Designing an antibody against bacterial 50S ribosomal protein L33

This site on bacterial 50S ribosomal protein L33 poses a chemical problem: its strands display aromatic and aliphatic side chains among arginines and lysines. A binder has to cover greasy surface while accommodating positive charges that are costly to strip of water.

Target: MKFYNLKTRSHVEVPDSDMQKKKMVRKTKNGTQTRYALVANHQGSKLFKFVSEADYKAANCKEVS

Starting antibody Fv: VH: QVQLVQSGAEVKKPGASVKVSCKASGYNIDIDIIHWVRQAPGQGLEWMGRIGVMLGRTKYAPRLQDRVTMTRDTSTSTVYMELSSLRSEDTAVYYCAREIYGRGAPMDVWGQGTTVTVSS VL: DVVMTQSPLSLPVTLGQPASISCKSSQSLSSSPAANGLNWFQQRPGQSPRRLIYKWSNRDSGVPDRFSGSGSGTDFTLKISRVEAEDVGVYYCMQAALGNDTFGQGTRLEIK

In silico complex, binder last:
Amino acid sequence: MKFYNLKTRSHVEVPDSDMQKKKMVRKTKNGTQTRYALVANHQGSKLFKFVSEADYKAANCKEVS
Amino acid sequence: QVQLVQSGAEVKKPGASVKVSCKASGYNIDIDIIHWVRQAPGQGLEWMGRIGVMLGRTKYAPRLQDRVTMTRDTSTSTVYMELSSLRSEDTAVYYCAREIYGRGAPMDVWGQGTTVTVSS
Amino acid sequence: DVVMTQSPLSLPVTLGQPASISCKSSQSLSSSPAANGLNWFQQRPGQSPRRLIYKWSNRDSGVPDRFSGSGSGTDFTLKISRVEAEDVGVYYCMQAALGNDTFGQGTRLEIK
């Protein structure tokens, strides 16, 4: 799975075994918006990637809070 | 549509600090990267640094890293740039500008700018 | 940091004529795996900068098609096929491919 590393300004390949998934909830003026993310620690960097709800549900990794 | 609204103009003496705010209007800023760019009178654009709002990670231009601090307040969709130990050469218009995380397309939306005047 | 050098610094142009602005980097941007690339901004008098071109040659929404970006390696160009009065301002290139983001010094476009 490709993630964007802001430190290197590049995409890196992260194995599925190194991934977790997390819901990101925020308030908007029209209510609550949920964003879905895959998250990883890779070579000393914390990474995340926004994904669709469908891809989030299909991801075979641990959900974290 | 994202709109970035900055705090008003500031007049400071040398040695003081200034804290400029940048607030997302109609959208939560916390999924974005916010850059800060300044422009001294009659001069070009100078990149000061950026903050990844979600994780709070910062990167600062080496010339400024000892004096600049960027922070965020996700509850108000606001980021801040604080510049300390002000000098007359810090007189500039200070802009915030958005980058959508992971798109590789920096500074698609700019704030209106905040004039900071440092006079002795 | 990568140094971005623009030429010319001042560009008087007759209405309706083409304009070309050069931007050169001190290091090749083509060798970077970075997604960000080279970008172009316009600053009209008294206004905030506005992005015109991102990631090498992609024109932003609402930017007229008379603007185009090209180049690779160390040499990049912004072209305006037919200059209009509203194009007056300062144009900046900015690299986001290597290290810290860096701007060129700007090119002032004026109607003569």

All structures and binding outcomes here are computed, and only experiments could confirm them. H: and L: mark the antibody's heavy and light chains, unprefixed residues belong to the target, and numbering runs sequentially along each chain. Each trial modifies the template, the best design so far.

Q: In trial 1, H:I33 rests against L6, while H:Y101 in CDR-H3 contacts Y4 and F48 and hydrogen-bonds to the Y4 backbone. What does H:I33F/H:Y101V do?

A: It underperforms in silico, and the antibody cannot be placed reliably. Crowding near L6 or loss of the tyrosine ring could be responsible.

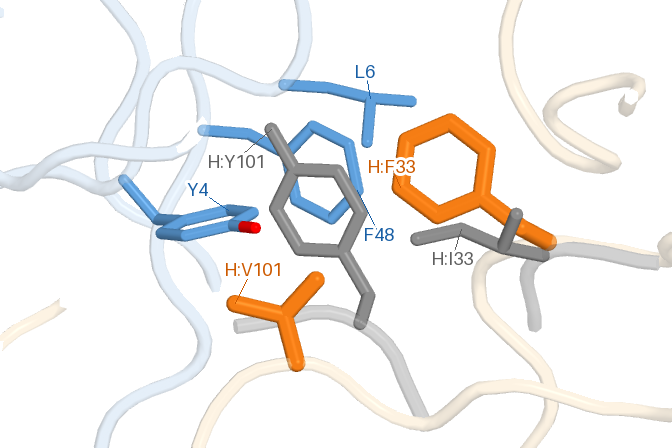
H:I33F/H:Y101V laid onto the template's pose near Y4, L6 and F48, with old side chains gray, new ones orange and target residues blue. Dashes in these pictures mark polar contacts in a single prediction; a bond that most other predictions lack is treated as absent in the text.

Q: H:G52 in CDR-H2 only grazes L6. How does H:G52F fare in trial 2?

A: The modelled interface improves greatly, and this becomes the template. The phenylalanine lies against L6 and F50, probably filling a hydrophobic gap that glycine left open. H:Y101 gains a hydrogen bond to the F48 backbone, while H:R50 loses one to the L6 backbone.

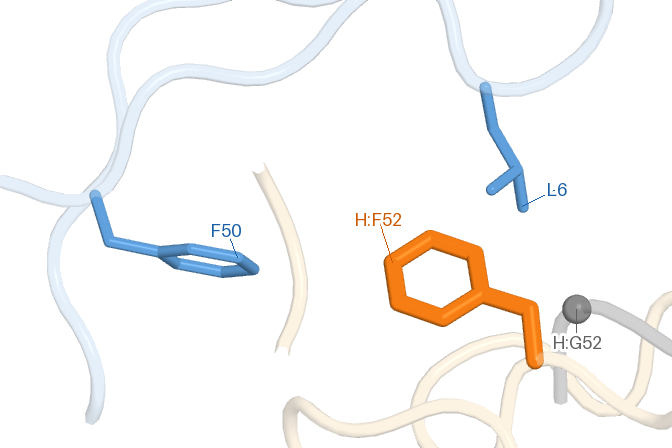
H:G52F beside L6 and F50.

Q: H:Y101 now touches Y4 and F50 and hydrogen-bonds to the backbones of Y4 and F48. What of H:Y101L in trial 3?

A: It is a far poorer predicted binder, with no dependable binding geometry. Leucine offers neither a ring nor a polar group, so greasiness alone seems insufficient here.

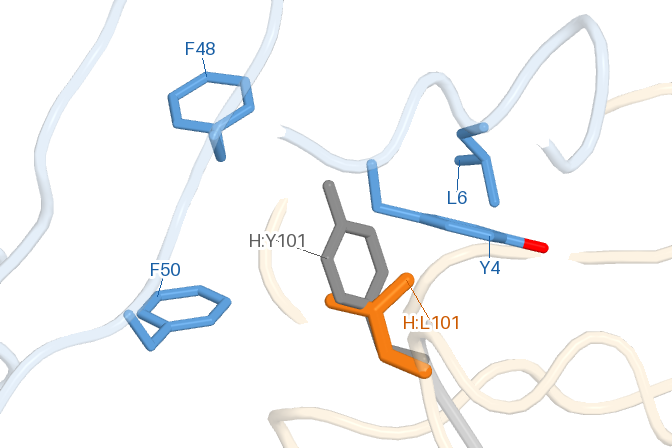
H:Y101L with Y4, L6, F48 and F50.

Q: Trial 4 makes H:I33V/H:M54P/H:R57D/L:W56I. Beforehand, H:I33 contacts L6, H:M54 covers M24 and F50, H:R57 brushes K46 and F48, and L:W56 has no lasting target contact. What follows?

A: The variant outperforms the template in silico and replaces it. H:V33 keeps L6, H:P54 meets F48 and F50, H:D57 skims K46, and L:I56 stays uninvolved. H:F52 and H:Y101 also pick up F48. Closer packing there or less repulsion near K46 may help, but no edit is isolated.

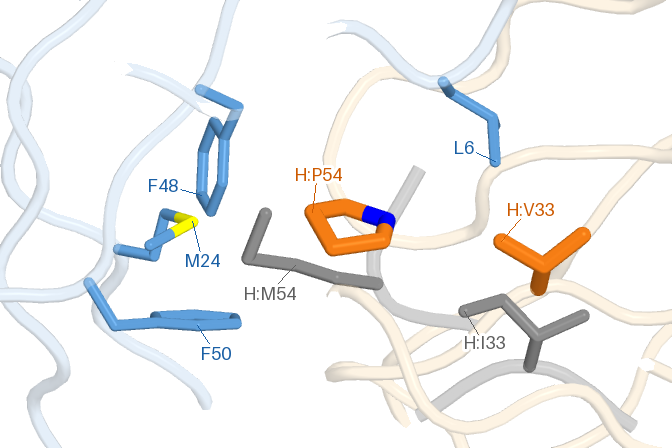
H:I33V/H:M54P with L6, M24, F48 and F50.

Q: H:I31 in CDR-H1 sits against R35 and F50, and the backbone of H:G104 hydrogen-bonds to Y4. Where does H:I31M/H:G104Y lead in trial 5?

A: The modelled interface deteriorates. Methionine keeps both contacts, but H:Y104 disengages and H:N28 loses a hydrogen bond to Q33. Glycine may permit a loop shape that larger residues disfavor.

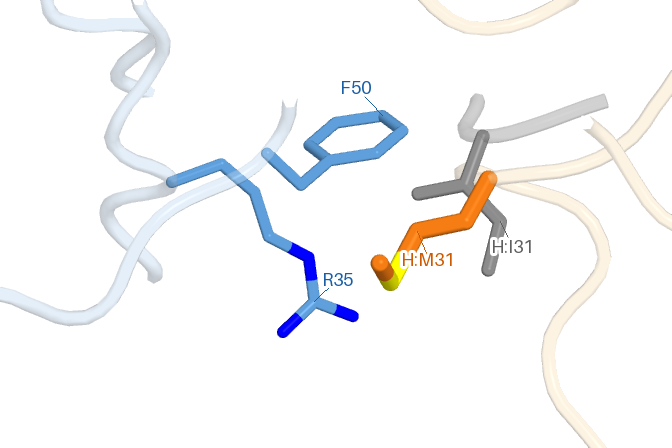
H:I31M beside R35 and F50.

Q: Trial 6 is H:I31V/H:P54S/H:P106N/L:P33Q. In the template, H:I31 touches R35 and F50, H:P54 touches F48 and F50, H:P106 grazes R9, and L:P33 meets S10. Better or poorer?

A: Predicted binding is far poorer. H:V31 retains only F50 and H:S54 only F48, while the other two keep their contacts. Thinner packing may contribute, as may loosening the loops by removing three prolines.

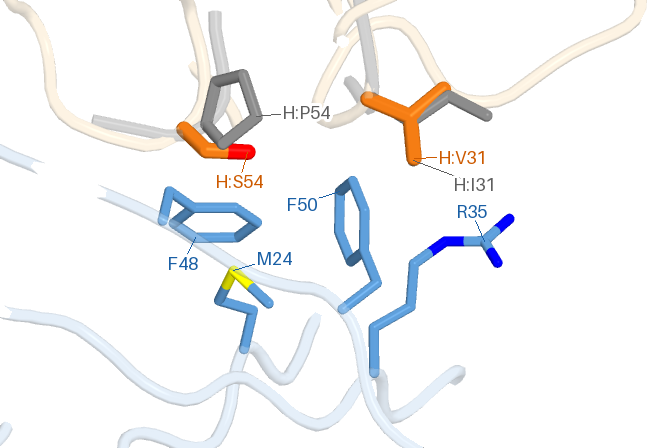
H:I31V/H:P54S with M24, R35, F48 and F50.

Q: H:F52 contacts L6 and F48, H:L55 contacts F48, H:G102 brushes Y4, and L:A34 lies against R9. What does trial 7, H:F52N/H:L55W/H:G102K/L:A34L, bring?

A: It underperforms heavily in silico. H:W55 spreads over V39, K46 and F48, H:K102 reaches Y4, and L:L34 keeps R9. However, H:N52 loses F48, and H:R50 approaches the like-charged R9. Replacing a ring with an amide on hydrophobic surface is one plausible cost.

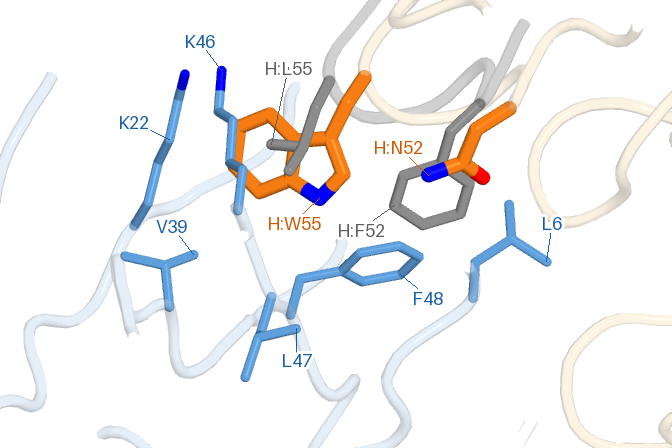
H:F52N/H:L55W with L6, V39, K46 and F48.

Q: Trial 8 again alters H:F52, on L6 and F48, and L:A34, on R9. How does H:F52L/L:A34F compare?

A: This is a poorer predicted binder. Both positions keep their partners, but the H:I31 contact with R35 disappears, along with hydrogen bonds from H:N28 to Q33 and H:Y101 to F48. Either change in shape might shift how the antibody sits.

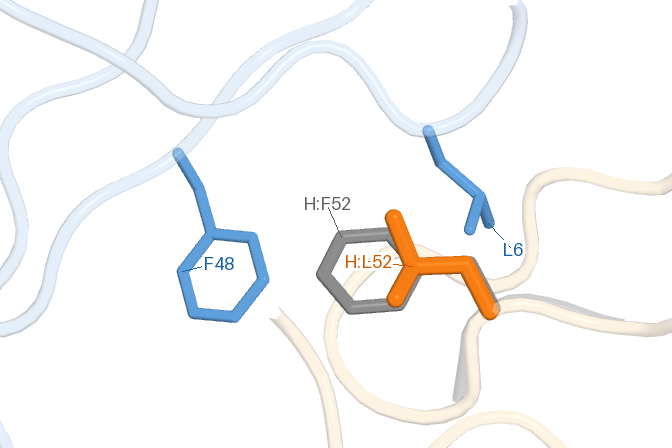
H:F52L beside L6 and F48.

Q: H:D57 makes only glancing contact with K46. What happens with H:D57E in trial 9?

A: The prediction is essentially unchanged, so the template stays. Glutamate keeps the charge but finds no steady partner, suggesting a peripheral position.

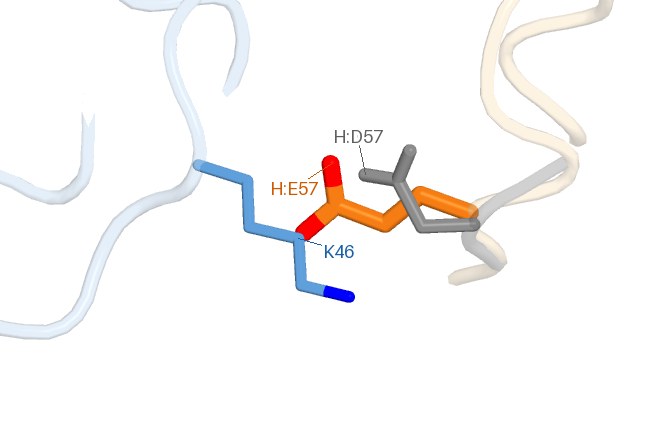
H:D57E near K46.

Q: H:E99 in CDR-H3 forms a salt bridge with R9. What is the effect of H:E99Y in trial 10?

A: The variant underperforms in silico. Tyrosine contacts Y4 and L6 and hydrogen-bonds to Y4, but the salt bridge goes, as does the H:G104 bond to Y4. The new contacts apparently cannot repay the loss of a countercharge for R9, which now also has H:K59 nearby.

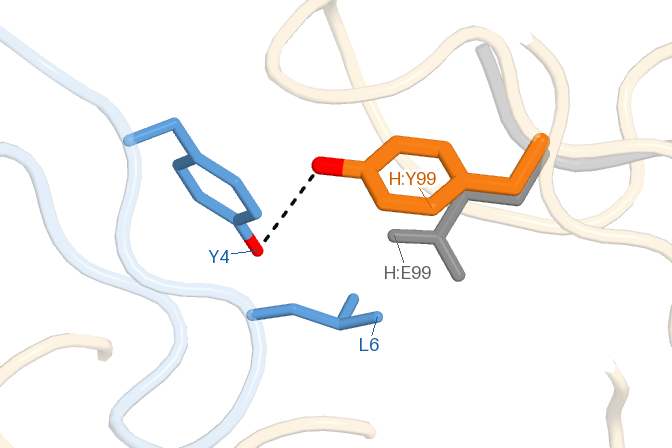
H:E99Y with Y4 and L6, the template laid onto the new pose.

Q: H:L55 rests on F48, while H:D57, H:G102 and H:P106 skim K46, Y4 and R9 respectively. How about H:L55Q/H:D57Q/H:G102V/H:P106E in trial 11?

A: The modelled interface deteriorates. The glutamines keep the old contacts, H:V102 meets Y4, and H:E106 adds a salt bridge to R9. Yet H:Y101 loses its packing against F48 and H:G104 its bond to Y4, so a disturbed CDR-H3 may outweigh the gains.

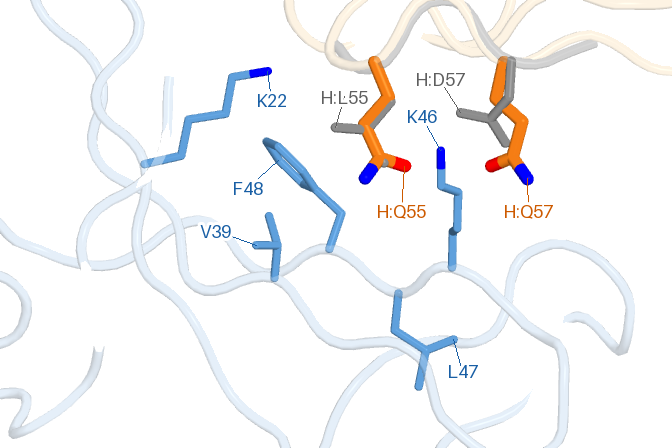
H:L55Q/H:D57Q with V39, K46 and F48.

Q: H:Y101 lies against Y4 and F48 and hydrogen-bonds to both backbones, while L:A34 touches R9. What comes of H:Y101R/L:A34V in trial 12?

A: A much poorer predicted binder results, and its placement is uncertain. A flexible, positive arginine probably substitutes badly for a ring on this basic surface, though the valine's share is unknown.

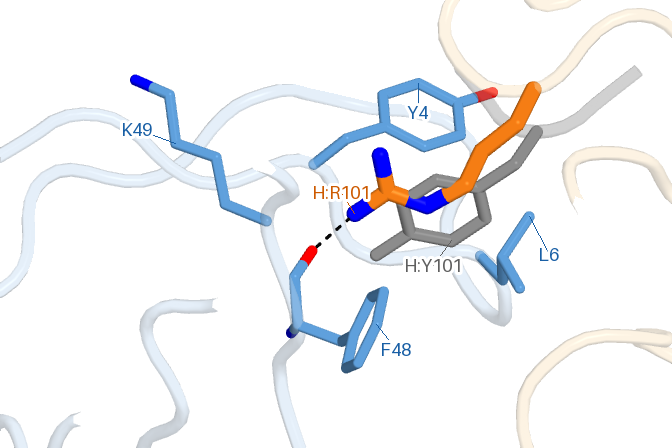
H:Y101R with Y4, L6, F48 and K49.

Q: Trial 13 changes that same tyrosine, on Y4 and F48, together with H:G104, whose backbone bonds to Y4. How does H:Y101A/H:G104K do?

A: In silico it underperforms by a wide margin. H:A101 retains only packing against Y4, and H:K104 has no stable contact. Losing the ring and the hydrogen bonds at both positions likely matters.

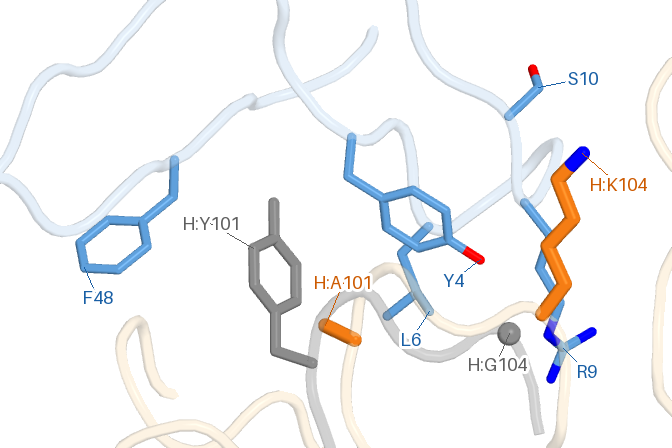
H:Y101A/H:G104K with Y4, L6, R9 and F48.

Q: In trial 14, H:I31 starts against R35 and F50, and H:Y101 against Y4 and F48. What does H:I31N/H:Y101H yield?

A: It is a better predicted binder and becomes the template. H:N31 keeps only F50, and H:H101 touches Y4 without the tyrosine's hydrogen bonds. Elsewhere, H:D30 gains F50, H:L55 gains K46 and L:A96 gains R9. Histidine may preserve a useful polar ring, but the contacts do not fully explain the gain, and neither edit is tested alone.

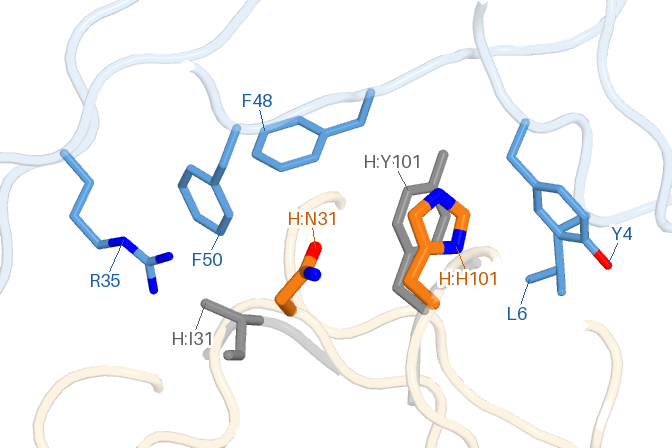
H:I31N/H:Y101H with Y4, R35, F48 and F50.

Q: H:H35 in CDR-H1 scarcely reaches R9. What does H:H35L do in trial 15?

A: Predicted binding stays about level, and the edit is not kept. Leucine's contact with R9 is just as faint, which may explain the indifference.

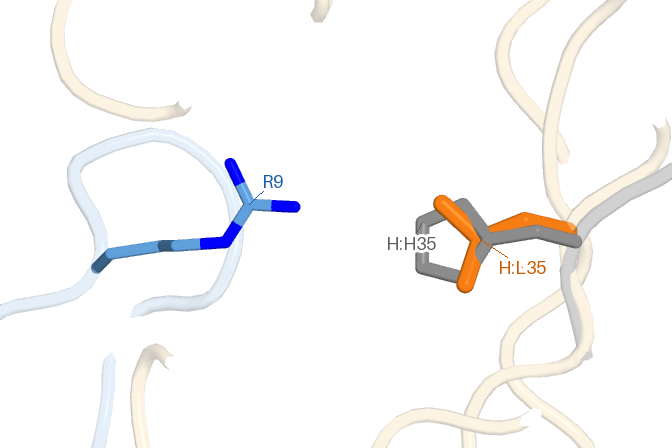
H:H35L near R9.

The best design overall comes from trial 14 and carries H:I31N/H:I33V/H:G52F/H:M54P/H:R57D/H:Y101H/L:W56I. It far outperforms the start in silico, with moderate confidence in its modelled interface.

Final antibody Fv: VH: QVQLVQSGAEVKKPGASVKVSCKASGYNIDNDVIHWVRQAPGQGLEWMGRIFVPLGDTKYAPRLQDRVTMTRDTSTSTVYMELSSLRSEDTAVYYCAREIHGRGAPMDVWGQGTTVTVSS VL: DVVMTQSPLSLPVTLGQPASISCKSSQSLSSSPAANGLNWFQQRPGQSPRRLIYKISNRDSGVPDRFSGSGSGTDFTLKISRVEAEDVGVYYCMQAALGNDTFGQGTRLEIK

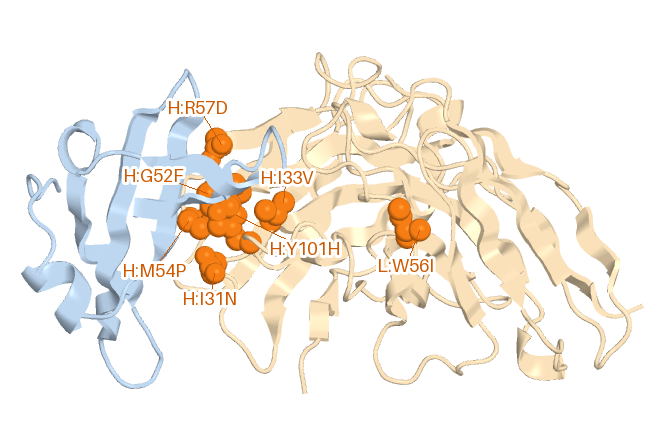
The final complex, with the target pale blue, the antibody pale orange and side chains that differ from the start as orange spheres.

For this target, the predictions favor hydrophobic cover over L6 and F48. Phenylalanine at H:52 has the clearest support, with H:V33, H:P54 and H:L55 alongside it. They also favor a polar aromatic ring, histidine or tyrosine, at H:101 against Y4. Acidic side chains answer the arginines: H:E99 and L:D101 pair with R9, and H:D30 with R26.

The same predictions argue against aliphatic or positively charged replacements at H:101 and against trading the H:E99 salt bridge for more packing. More tentatively, since those edits came in groups, they discourage shrinking H:F52 or replacing the glycines H:G102 and H:G104.